Substitutions in an antibody Fv designed against a Pseudomonas carrier domain-containing protein

The target was a carrier domain-containing protein from Pseudomonas, or one domain of it: MNSAQVQEEVSLLWRKVLPEGEFDQYSDFISAGGNSLKVISLFVQIMKKFNVKLEIKNFARLNTINNQADFISNEIRRRNA

The starting Fv, numbered sequentially along each chain, was: VH: QVQLQESGAEVMKPGASVKISCKATGYNILEYFWEWMKQRPGGGLEYIGEINFLMGLLYYNEKFKGKATFTADTSSNTAYMQLSSLTSEDSAVYYCARDDNDDEYWGQGTTLTVSS VL: DIELTQSPATLSVTPGDSVSLSCRASQSVNNNLHWYQQKSHEPPRLLIKYASELQSGIPSRFSGSGSGTDFTLSINSVETEDFGMYFCGQRDGFRLTFGGGTKLEIK

Predicted starting complex, target first:
Amino acid sequence: MNSAQVQEEVSLLWRKVLPEGEFDQYSDFISAGGNSLKVISLFVQIMKKFNVKLEIKNFARLNTINNQADFISNEIRRRNA
Amino acid sequence: QVQLQESGAEVMKPGASVKISCKATGYNILEYFWEWMKQRPGGGLEYIGEINFLMGLLYYNEKFKGKATFTADTSSNTAYMQLSSLTSEDSAVYYCARDDNDDEYWGQGTTLTVSS
Amino acid sequence: DIELTQSPATLSVTPGDSVSLSCRASQSVNNNLHWYQQKSHEPPRLLIKYASELQSGIPSRFSGSGSGTDFTLSINSVETEDFGMYFCGQRDGFRLTFGGGTKLEIK
Repeated sequence: MNSAQVQEEVSLLWRKVLPEGEFDQYSDFISAGGNSLKVISLFVQIMKKFNVKLEIKNFARLNTINNQADFISNEIRRRNA
Repeated sequence: QVQLQESGAEVMKPGASVKISCKATGYNILEYFWEWMKQRPGGGLEYIGEINFLMGLLYYNEKFKGKATFTADTSSNTAYMQLSSLTSEDSAVYYCARDDNDDEYWGQGTTLTVSS
Repeated sequence: DIELTQSPATLSVTPGDSVSLSCRASQSVNNNLHWYQQKSHEPPRLLIKYASELQSGIPSRFSGSGSGTDFTLSINSVETEDFGMYFCGQRDGFRLTFGGGTKLEIK
């Protein structure tokens, strides 16, 4: 799965968790209508989708689609390099 | 250095249950993936399972389903693994560990001896 | 079920020798193979992640190679502190499987 595919899949998860939200790949999840429970829901779905570990304490670094996709893409690359 | 503190050595009778604790100072136990491993005399390592309590993610080695149970005590910030229906085959060193994709930290180990 | 087979079971060497330890997976694991060191009376320590990524604080005399099913841990010029057990482990994010280990001992 390439970086563009990862970003698309993460965007779909955001739309699922924030159905009324307006956002792009640089939007902050909380500003787009997220909250702590929705962060957990999003992170669980990402972890199940991509087999990567996420911890809530790192949310500040993983607050946008772009930052989440970059993290996930790095992990996928390490596993297949 | 990050340190994981496990409970002290245990000597138990067959058929009993035991709880092994794992505590990390400065960390919220609900937010981490806690892994547990078994090492028998002779050196072999086995993964038991892992849990993130906050996000409700739980994985087991099938061999340990029904044997091992994971719990947390938020007032003491301590993770536990309970082993039930002990037999001599449960005599081993048990490790807790934390993995975050980059770093992996192991506790010092808890020696369990099950003898009649 | 993925099985990891390590060889040899025991390797006796003199400090200064260079050695290679083998780990073979029963099916392809891509780069999801990791190496651990365990010294006497200590917990295991992660040396190498994803076949070849040397962990912070690990001496550069350690290196890893391989992909798929065949993996090698190499120690260039063994030092006295290197004696102990070495395990390979497989994990794709979650769930860890270990090999049986190789004991590196002084000749």

Binding was never measured, and every structure and effect described here is a computational prediction.

The first step was light N30G in CDR-L1, where the asparagine had hydrogen-bonded to target N80. Predicted affinity was far lower. G30 formed a backbone hydrogen bond with target R79, and light N31 formed one with target R78, but these apparently did not offset the lost N80 bond and lost heavy-chain packing on target K48 and E75.

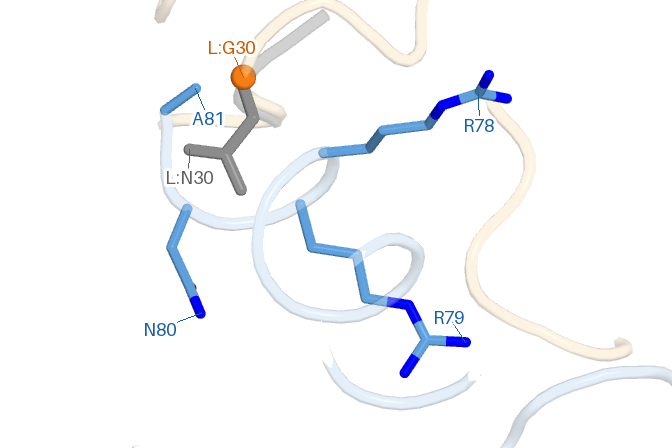
Light N30G near target R78, R79, N80 and A81, with the old binder laid onto the new pose; old side chains are gray, new ones orange and target residues blue. Here and below, any dashes link polar atoms that lie close in one sampled model; the discussion ignores those that don't recur across predictions.

Step 2 combined heavy M55Y in CDR-H2 with light Y50Q in CDR-L2. M55 had packed against target I40, V44, M47 and I56, while Y50 had hydrogen-bonded to target E75 and rested on R78 and R79. The pair underperformed badly in silico. No reliable complex emerged; a hydroxyl in a nonpolar patch or the loss of the light-chain ring could have been responsible.

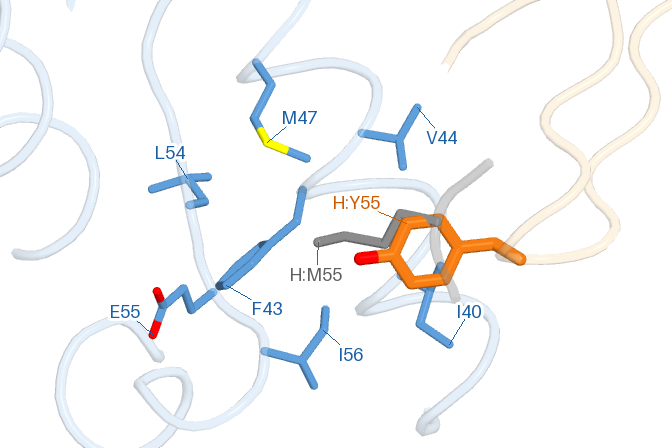
Heavy M55Y with target I40, F43, V44, M47, L54, E55 and I56.

Step 3 was heavy F33W, at a CDR-H1 residue lying against target M47 and K53. The variant was predicted to bind much more weakly. W33 kept both contacts and added a hydrogen bond to the target L54 backbone, but heavy N101 lost its hydrogen bond to the target K53 backbone and its packing on E75. The larger ring may have unsettled CDR-H3.

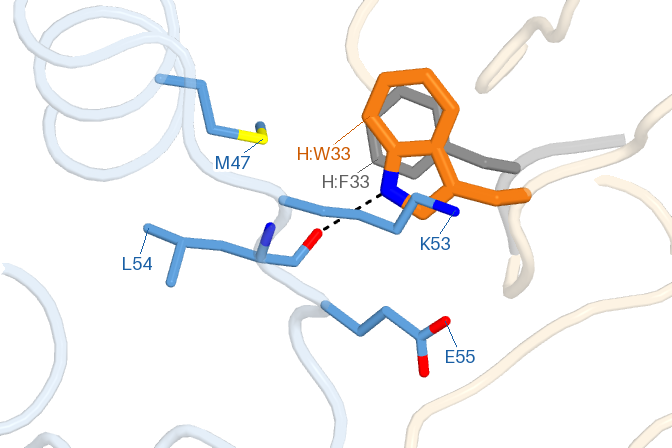
Heavy F33W with target M47, K53, L54 and E55.

Step 4 introduced light N30S, Y50E and D92Q. The old residues had engaged target N80, the E75/R78/R79 cluster and, through a salt bridge, R79, respectively. The calculation strongly disfavored the set. The Fv adopted a different pose, with E50 grazing target K16 and Q45 and neither S30 nor Q92 holding a contact. Removing several anchors to the target's C-terminal end probably released the original arrangement.

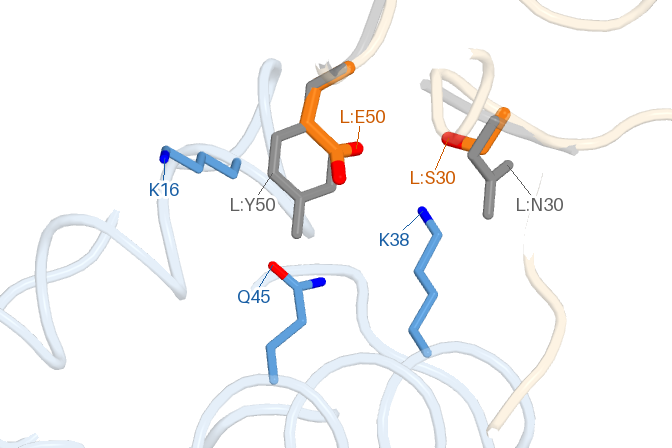
Light Y50E and N30S with target K16, K38 and Q45, the old binder laid onto the new pose.

In step 5, heavy L57W replaced a CDR-H2 leucine touching target M47 and K48, while light Y50F and D92E altered the partners of target E75 and R79. Predicted affinity fell far below that of the starting design. The binding mode was too uncertain to separate the effects of added bulk, a missing hydroxyl and a longer acid.

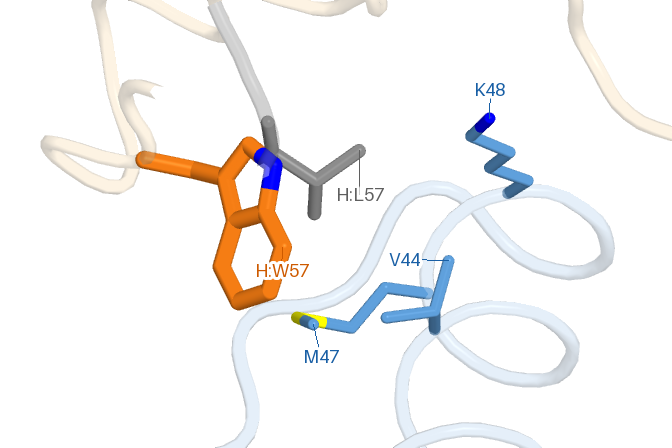
Heavy L57W with target V44, M47 and K48.

Step 6 paired heavy D99S and D102S in CDR-H3. D99 had formed a salt bridge with target K53, and D102 had formed one with target R78 while lying near the like-charged E75. This variant was predicted to bind far more weakly. It could not be placed with confidence, plausibly because neutral serines cannot balance the two positive charges.

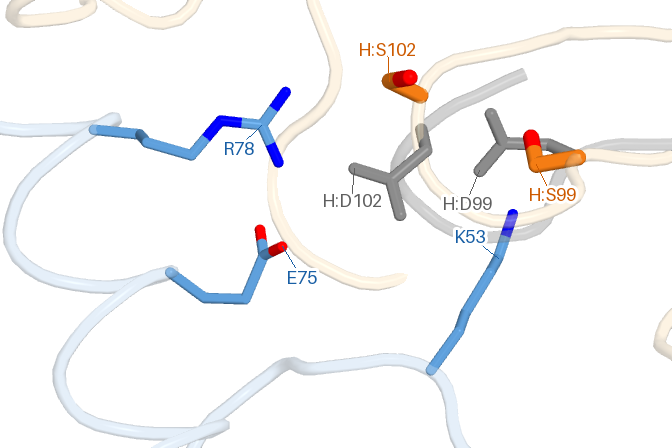
Heavy D102S and D99S with target K53, E75 and R78, the variant laid onto the earlier design's pose.

Step 7 combined heavy F33W, beside target M47 and K53, with heavy M55F, on the patch formed by target I40, V44, M47 and I56. The pair outperformed the starting design in silico and became the best design so far. W33 made the same contacts as in step 3, and heavy N101 suffered the same losses, but F55 kept the methionine's partners and added target F43 and E55. As only M55F distinguished the two variants, fuller coverage of this largely nonpolar patch probably made the difference. Whether W33 helped alongside F55 remained unknown.

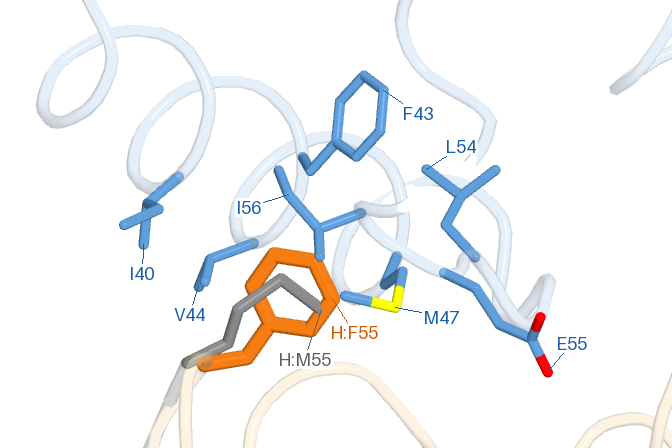
Heavy M55F with target I40, F43, V44, M47, L54, E55 and I56.

Step 8 applied light N30G to this new background, where the asparagine only brushed target R77 and R79. Predicted affinity was higher, and the substitution was carried forward. G30 made little contact itself, but light N31 gained a backbone hydrogen bond with target R78 and packing on A81. Unlike in step 1, there was no N80 hydrogen bond to lose, so glycine may have let the loop settle at little cost.

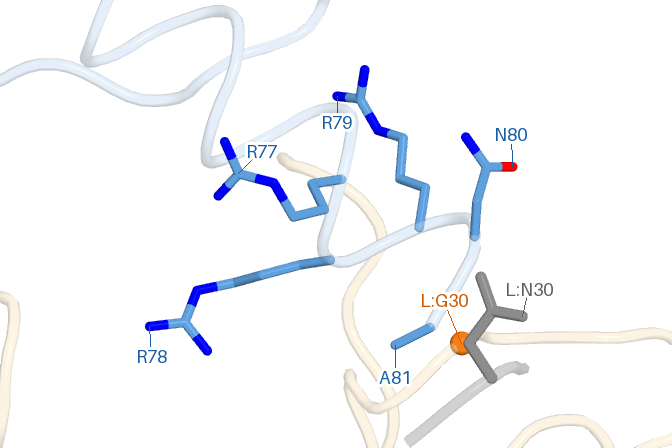
Light N30G with target R77, R78, R79, N80 and A81.

Step 9 tested light G93I in CDR-L3, where the glycine had only marginal contact with target N51, K53 and R79. It was disfavored by the calculation. I93 packed against target N51, V52 and R79, but light N31 lost both new contacts and heavy L57 lost contact with target V44. The branched side chain may have nudged the target away from neighboring loops.

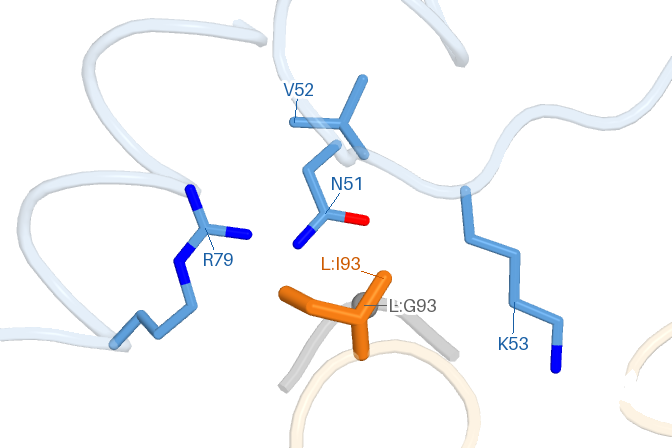
Light G93I with target N51, V52, K53 and R79.

Heavy N52K, in step 10, changed a CDR-H2 residue that scarcely reached target L54. The variant underperformed the best design so far by a wide margin in silico. No dependable pose was obtained, so contacts offered no explanation, although a long, charged side chain might fit poorly beside the nonpolar patch.

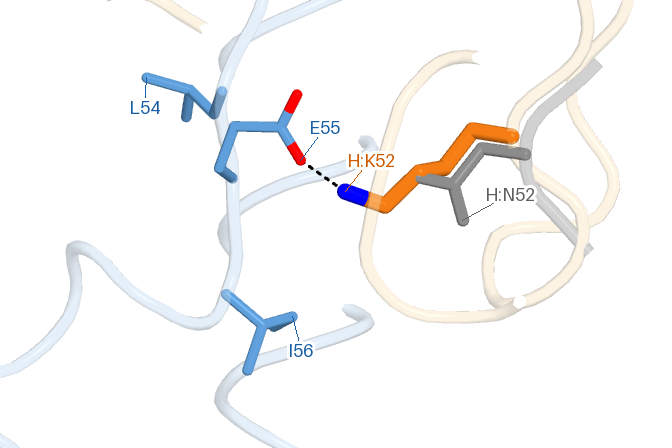
Heavy N52K with target L54, E55 and I56.

Step 11 joined heavy E50D, at a salt bridge with target K53, to light S28N, at a position with no persistent target contact. Much weaker binding was predicted. D50 retained the bridge and N28 skimmed target R79 and N80, while light N31 lost its hold on target R78 and A81. Either the shorter acid or the altered CDR-L1 could have shifted the fit.

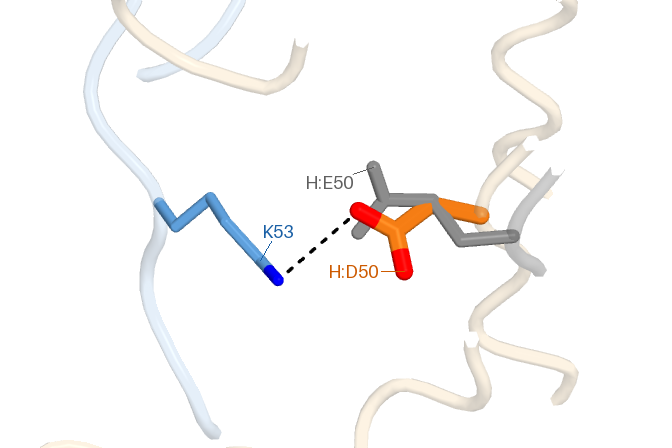
Heavy E50D with target K53.

Step 12 was heavy L54F, at a CDR-H2 leucine resting on target I40 and I56. The calculation disfavored it heavily. F54 touched the same two residues, and the only loss was light N31 packing on target A81. The contacts did little to explain so large an effect, though the ring may have been too bulky.

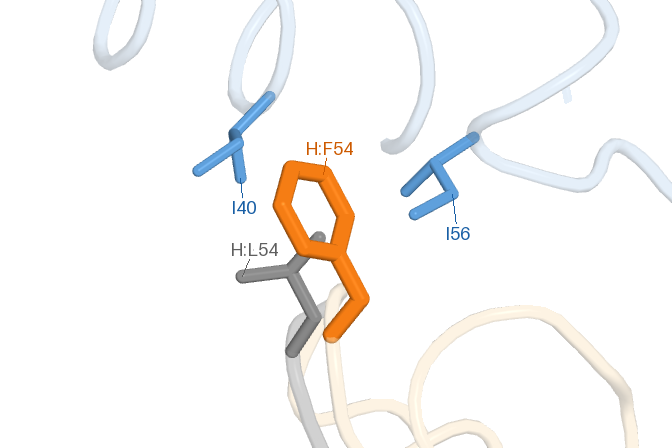
Heavy L54F with target I40 and I56.

In step 13, light G30R replaced the glycine lying loosely against target R78, R79 and A81. Predicted affinity was lower. R30 packed against target R79 and N80, but light N31 again lost its R78 hydrogen bond and A81 contact. A large cation beside two target arginines probably kept the loop from settling as it had with glycine.

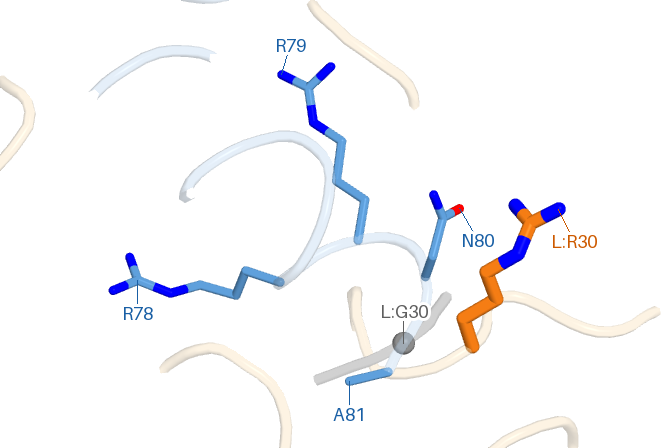
Light G30R with target R78, R79, N80 and A81.

Step 14, heavy L57G, removed a side chain that now lay against target V44 and M47. The variant fell far behind the best design so far in silico. G57 made no lasting contact, suggesting that the leucine supplied useful nonpolar cover on this helix.

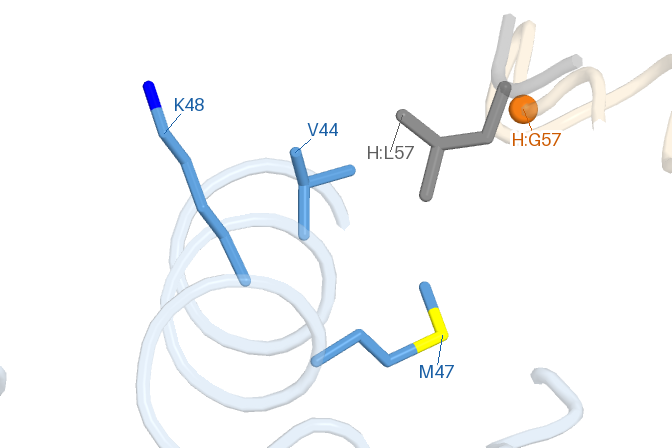
Heavy L57G with target V44, M47 and K48.

Step 15 combined heavy L54I with light N31L and G93P. Heavy L54 had touched target I40 and I56, light N31 had engaged the target R78 backbone and A81, and light G93 had grazed target N51, K53 and R79. The variant was predicted to bind more tightly, and all three substitutions were kept. L31 preserved both contacts and added packing on target R78, while P93 packed against target N51, V52 and K53. I54 retained only target I40, and light F94 lost target V52. Compact proline may have filled space without the displacement suspected for isoleucine in step 9, but no single substitution could be credited.

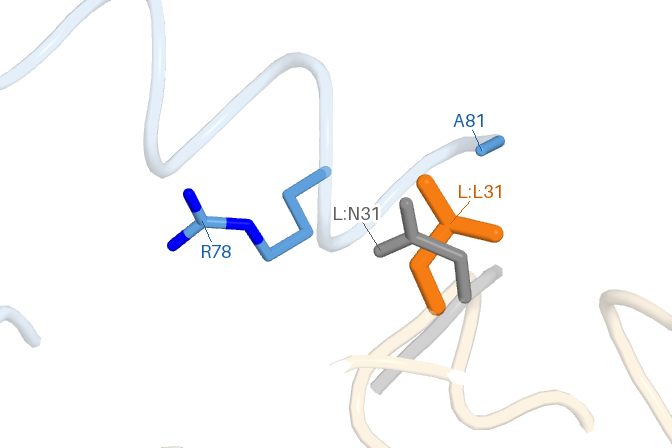
Light N31L with target R78 and A81.

Step 16 paired heavy F55D with light P93S. F55 had covered target I40, F43, V44, M47, L54, E55 and I56, and P93 had lain against target N51, V52 and K53. Predicted affinity dropped sharply. D55 touched only target V44, whereas S93 kept target V52 and hydrogen-bonded to the K53 backbone. A small acid on the nonpolar patch was the likelier cause, although the two were not tested separately.

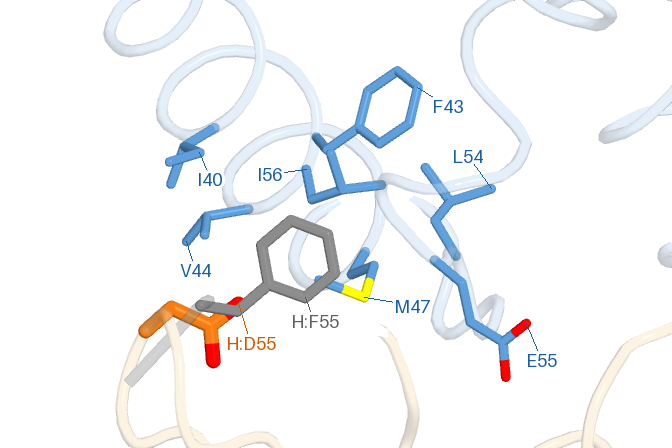
Heavy F55D with target I40, F43, V44, M47, L54, E55 and I56.

The best design overall came from step 15 and carried heavy F33W, L54I and M55F with light N30G, N31L and G93P. Its interface was modelled with confidence, and its predicted affinity was far higher than that of the starting design.

Its sequence was: VH: QVQLQESGAEVMKPGASVKISCKATGYNILEYWWEWMKQRPGGGLEYIGEINFIFGLLYYNEKFKGKATFTADTSSNTAYMQLSSLTSEDSAVYYCARDDNDDEYWGQGTTLTVSS VL: DIELTQSPATLSVTPGDSVSLSCRASQSVGLNLHWYQQKSHEPPRLLIKYASELQSGIPSRFSGSGSGTDFTLSINSVETEDFGMYFCGQRDPFRLTFGGGTKLEIK

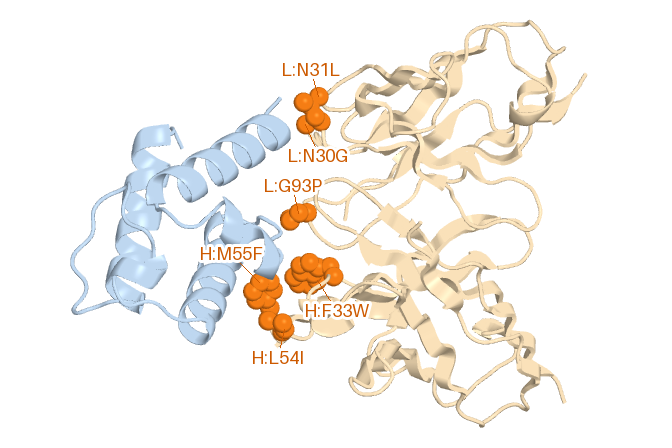
The final complex, with the target pale blue, the binder pale orange and side chains that differ from the start shown as orange spheres.

Overall, the predictions favored nonpolar cover of target I40, F43, V44, M47 and I56, with phenylalanine at heavy 55 flanked by aliphatic residues at heavy 54 and 57. Target K53 was best served in these models by salt bridges from heavy E35, E50 and D99, with heavy W33 and light P93 and F94 packed around it. At the target's C-terminal end, the favored arrangement had light Y50 on R78, light D92 paired with R79, and a backbone hydrogen bond from light L31 to R78. Glycine was preferred at light 30, but only after the heavy-chain substitutions. The calculation disfavored lysine at heavy 52, phenylalanine at heavy 54, glycine at heavy 57, arginine at light 30 and isoleucine at light 93. It also disfavored every combination that put a polar group at heavy 55 or replaced heavy E50, heavy D99, light Y50 or light D92.